A proline, its ring locked onto its own backbone, sits beside a valine in a loop of the target, the FAD-binding FR-type domain of NADH-cytochrome b5 reductase 2 from Pyricularia oryzae. The binder is a 122-residue nanobody. All structures and outcomes here are computed rather than measured.

Target sequence: KGFVSLQLDDVEVVNHNTKRLRFKLPEDDMVSGLHVASALLTKFKPEGAEKPVLRPYTPISDEDQKGYLDLIVKKYEGGPMSTHIHELVPGQKLDFKGPLPKYEWS

Starting nanobody: QWQLVESGGGLVQAGGSLRLSCTASGFTYPIVKMGWYRQTAGNEREWVAAISSGGRTNYADSVKGRFTISRDNAKNTVYLQMNSLKPEDTAVYYCAAFVERRRGQKGPSVYWGQGTPVTVSS

Numbering runs sequentially along each chain and follows no antibody scheme. Every swap is made in the binder, and each round is compared with the current lead, which at first is the starting design.

## Round 1: R101K

The swap is R101K, in CDR3. Predicted outcome: loss of affinity. Lysine keeps the positive charge but gives up arginine's broad, flat guanidinium group. Neither version can be placed reliably on the target, so contacts cannot explain the difference. R101 stays.

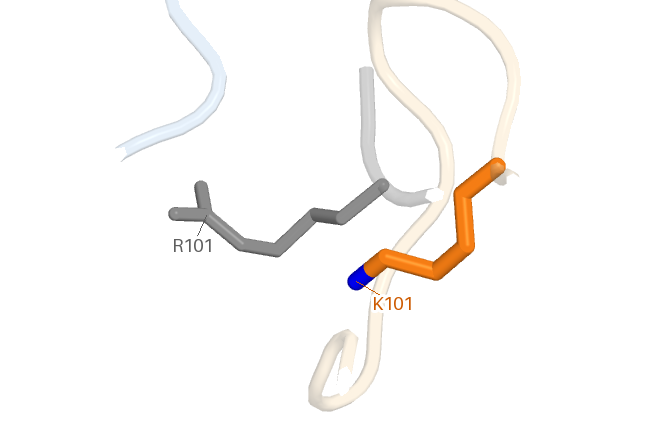
R101K, with the old binder laid onto the new pose, the old side chain gray and the new one orange; target residues, blue in close-ups, are too distant to appear. These views use one predicted model apiece and draw its polar contacts as dashes; the discussion ignores those that don't recur across predictions.

## Round 2: K33P

Following K33P, in CDR1, the nanobody is predicted to bind more tightly. With lysine its placement is uncertain, while with proline it settles into a pose where this residue just grazes target V89. So faint a contact suggests that the benefit comes from stiffening the loop or removing a long, charged side chain. K33P is carried forward.

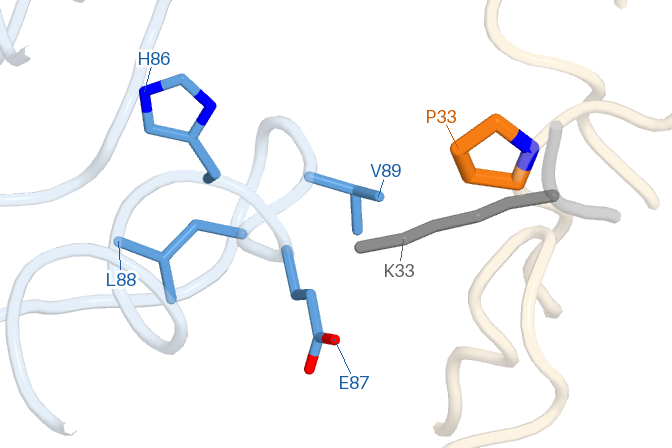
K33P with target H86, E87, L88 and V89.

## Round 3: F98I

Here is how the F98I variant fares: it binds better in the model. This CDR3 residue rests against target V89 and P90 both before and after, and binder W47 now reaches V89 too. The compact, branched isoleucine may fit this small hydrophobic patch better than a ring does, letting its neighbours close in. F98I joins the current lead.

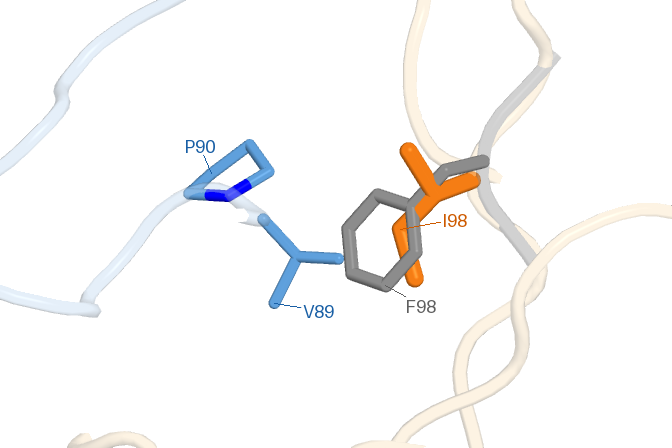
F98I with target V89 and P90.

## Round 4: I98L+S109T

The swaps are I98L+S109T, both in CDR3. Predicted outcome: weaker binding. Leucine keeps the contact with target V89 but loses P90. Threonine gives up serine's hydrogen bond to target D10 and only brushes D10 and V11. Each swap looks conservative, yet each costs a contact, so either could be responsible. Neither is kept.

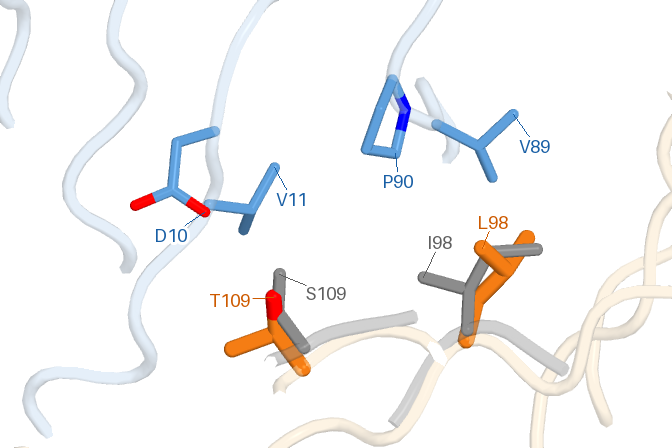
I98L+S109T with target D10, V11, V89 and P90.

## Round 5: S109K

Following S109K, the nanobody is expected to bind about as tightly as the current lead. Lysine lies against target D10 and replaces the hydrogen bond with a salt bridge, while binder E100 gains contact with target V11. The charge pair may only repay the cost of shedding water and ordering a flexible side chain. S109 stays.

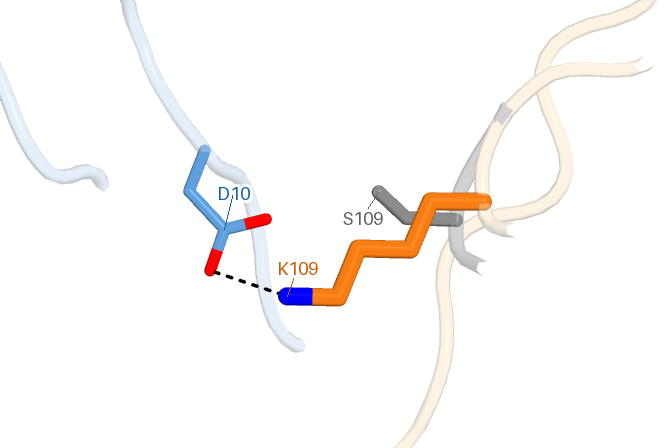
S109K with target D10.

## Round 6: P33L

The P33L variant is predicted to bind far worse. In the current lead, P33 has no consistent contact with the target, yet with leucine the whole pose becomes uncertain, as it is with lysine. A plausible inference is that proline's small size or rigid backbone holds CDR1 in a useful shape. P33 stays.

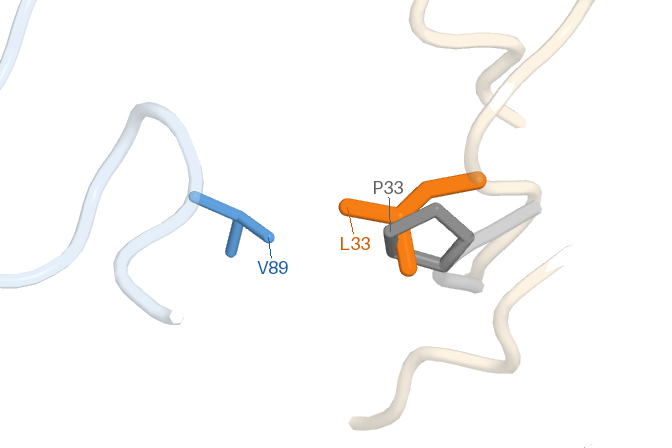
P33L with target V89.

## Round 7: R101G+R102K

The swaps are R101G+R102K, in CDR3. Predicted outcome: loss of affinity. Position 101 keeps its backbone hydrogen bond with target V13, which needs no side chain. R102 packs against V13, whereas K102 only skims target E12 and V13. Looser packing, glycine's flexibility or both may be at work. Both arginines remain.

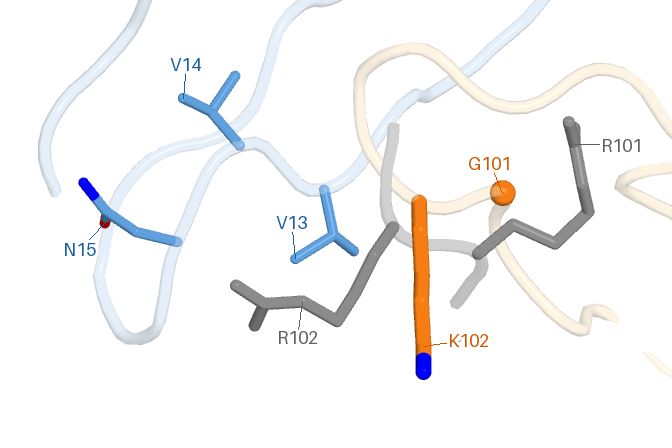
R101G+R102K with target V13, V14 and N15.

## Round 8: R102M+S109N

Following R102M+S109N, modelled binding is about as tight as before. Methionine covers target V13 as arginine does, suggesting that this contact needs no charge. N109 trades serine's hydrogen bond to target D10 for one to the V11 backbone, and lies against target D10, V11 and P90. Binder E44 also gains a salt bridge with target K24. The added contacts bring no clear advantage, and the current lead stands.

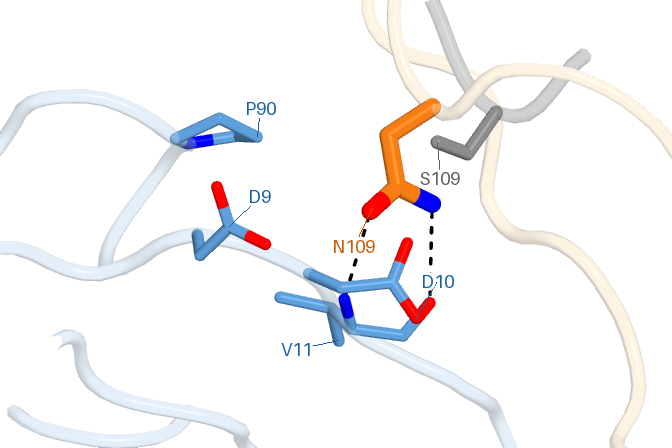
S109N with target D9, D10, V11 and P90.

## Round 9: I98Y+R103H

For the I98Y+R103H variant, the prediction is much weaker binding. Tyrosine still meets target V89 and P90. Further along CDR3, histidine keeps the backbone bond with target V13 and hydrogen-bonds to target E12, where arginine packs. These contacts do not explain so large a drop. Round 3 casts suspicion on a ring at 98, but the two effects cannot be separated. Both swaps are dropped.

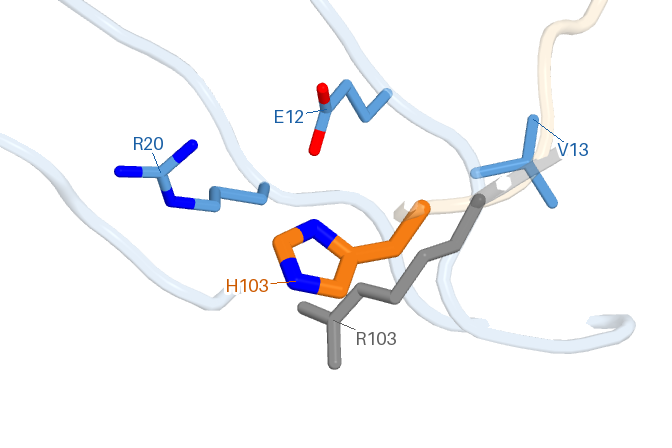
R103H with target E12, V13 and R20.

## Round 10: S109N

The swap is S109N, now alone. Predicted outcome: essentially no change in affinity. Asparagine again rests on target D10 and V11 and bonds to the V11 backbone, and binder R101 gains a salt bridge with target E12. Giving up serine's bond to D10 for these appears to be an even trade. S109 stays.

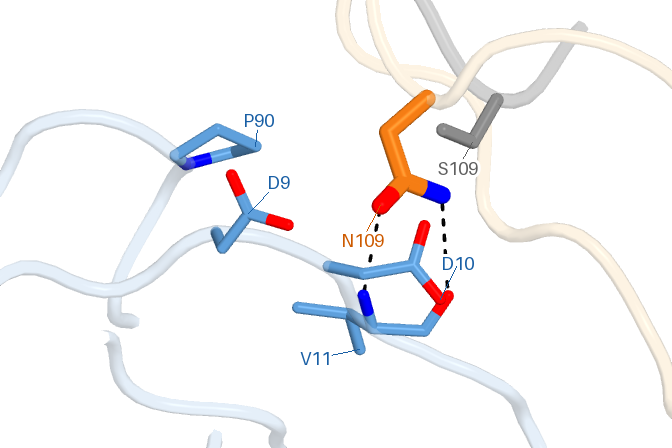
S109N with target D9, D10, V11 and P90.

## Round 11: R102Y

Following R102Y, the nanobody is predicted to hold the target about as well as the current lead does. Tyrosine takes over arginine's packing against target V13. A valine side chain offers only nonpolar surface, which a ring and arginine's carbon chain can apparently cover equally well. The swap is not kept.

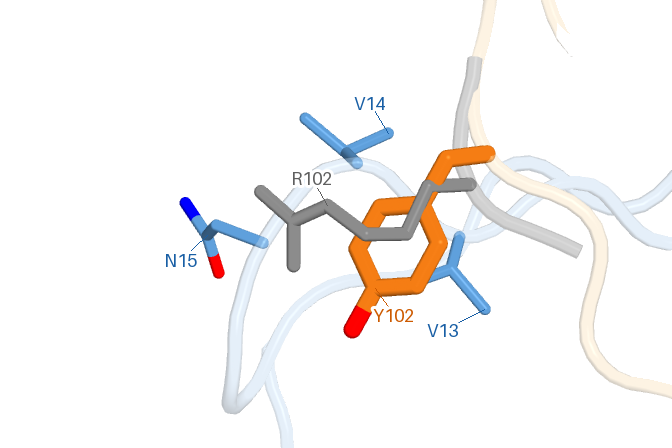
R102Y with target V13, V14 and N15.

## Round 12: R102W

Here is how the R102W variant fares: computed binding is about the same. The larger ring keeps the contact with target V13 and extends to N15. Binder R101 gains a salt bridge with target E12, while binder E100 loses one with target K19, so the changes may cancel. R102 stays.

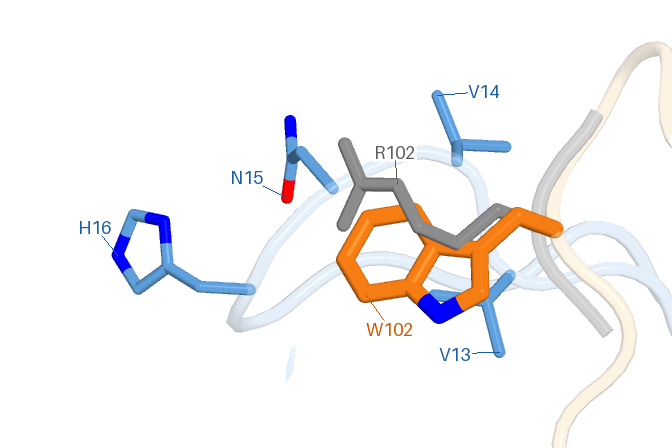
R102W with target V13, V14, N15 and H16.

## Round 13: A50Y

The swap is A50Y, in CDR2. Predicted outcome: lower affinity. Both residues touch target V89, but with tyrosine, binder W47 loses V89 and binder R56 loses its salt bridge with target E87. The ring probably crowds its neighbours away, and a new salt bridge from binder R101 to target E12 does not seem to compensate. A50 stays.

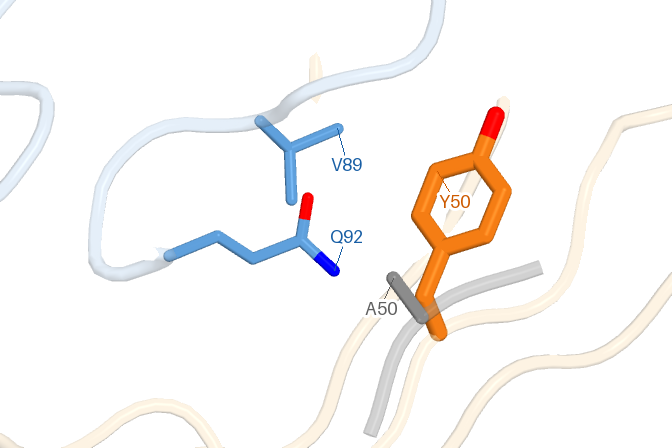
A50Y with target V89 and Q92.

## Round 14: N58D+G104A

Following N58D+G104A, the nanobody is expected to bind more tightly. In CDR2, asparagine's glancing contact with target Q92 becomes a hydrogen bond from aspartate, a good acceptor for the glutamine amide. In CDR3, position 104 remains marginal, moving from target E12 to V14 and N15.

The pose also shifts. Binder P33 and S52 now pack against target E87 in place of binder R56. Binder A50 moves from target V89 to Q92, and W47 leaves V89 as well. The new bond is a tempting explanation, but neither swap is tested alone. Both are carried forward.

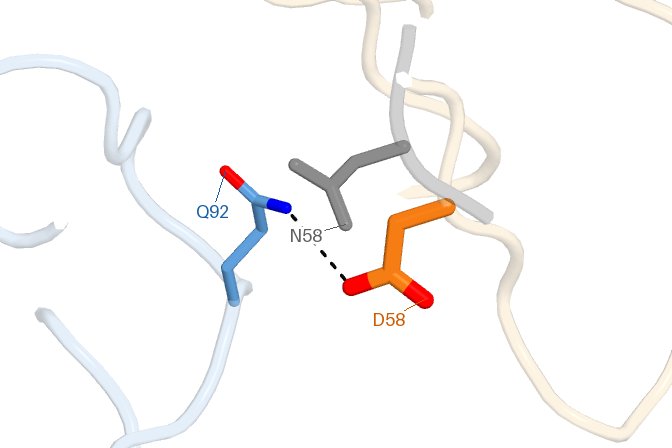
N58D with target Q92.

## Round 15: D58G+Q105V

The D58G+Q105V variant binds far worse in the model. Glycine loses the bond to target Q92, and valine in CDR3 loses glutamine's light touch on target V14. The pose moves: binder W47 and A50 return to target V89, and binder E100 meets target V11. The packing of P33 and S52 on target E87 disappears, as does that of A50 on Q92. Losing D58 seems the likelier cause, though the pair cannot prove it. Neither swap is kept.

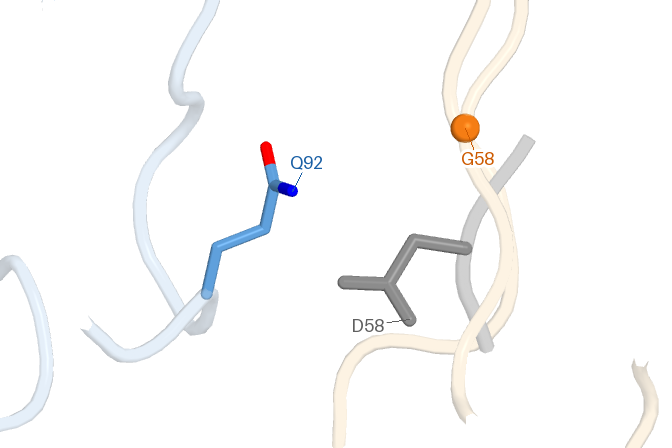
D58G with target Q92.

## Round 16: D58K

The swap is D58K. Predicted outcome: a large loss of affinity. Lysine still hydrogen-bonds to target Q92 and adds a bond to the E87 backbone, but the pose shifts. Binder W47 and A50 return to target V89, and binder R56 forms a salt bridge with E87. Binder P33 and S52 part from E87, and A50 from Q92. A bond to Q92 is evidently not enough, and aspartate's short reach or negative charge may be what supports the current lead's pose. D58 stays.

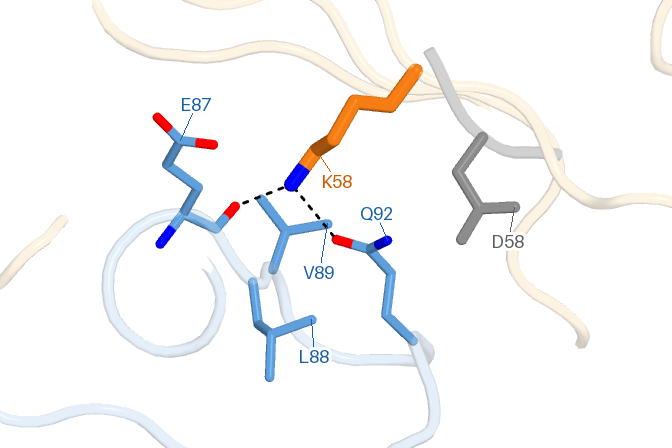
D58K with target E87, L88, V89 and Q92.

## The final design and what the target wants

The best design overall comes from round 14 and carries K33P+N58D+F98I+G104A. It is predicted to bind far better than the start, and its interface is modelled with confidence.

Final sequence: QWQLVESGGGLVQAGGSLRLSCTASGFTYPIVPMGWYRQTAGNEREWVAAISSGGRTDYADSVKGRFTISRDNAKNTVYLQMNSLKPEDTAVYYCAAIVERRRAQKGPSVYWGQGTPVTVSS

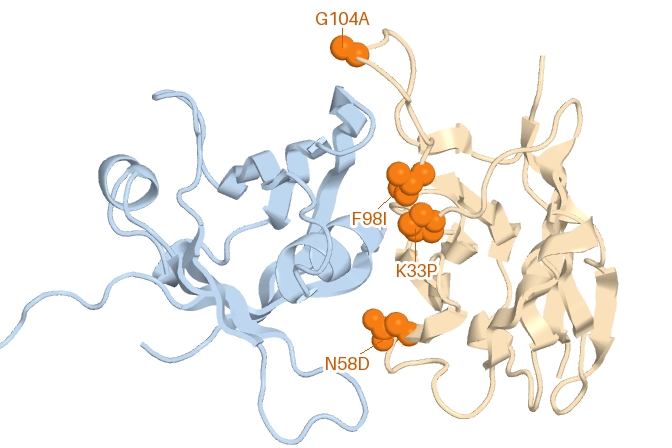
The whole final complex, with the target pale blue, the binder pale orange and the side chains that differ from the start as orange spheres.

The predictions favor a binder that holds two stretches of the target. Along target E87 to Q92, binder P33 and S52 pack against E87 while S53 hydrogen-bonds to it, and I98 covers V89. Framework Y37 rests on P90 and bonds to its backbone, and framework W47 lies over G91 and Q92. Binder A50 and D58 also meet Q92. Along target E12 to H16, binder V99, R101 and S109 gather around V13, with the last two bonding to its backbone and R101 also pairing backbones with H16.

The favored side chains are a rigid proline at 33, a small residue at 50, a short acid at 58, a compact isoleucine at 98 and arginine at 101. Alanine at 104 comes along with no separate evidence. Position 102 accepts several large side chains, and 109 accepts serine, asparagine or lysine, though both are explored only before the pose shifts. The predictions argue against lysine or leucine at 33, aromatic bulk at 50 or 98, and lysine at 58 or 101.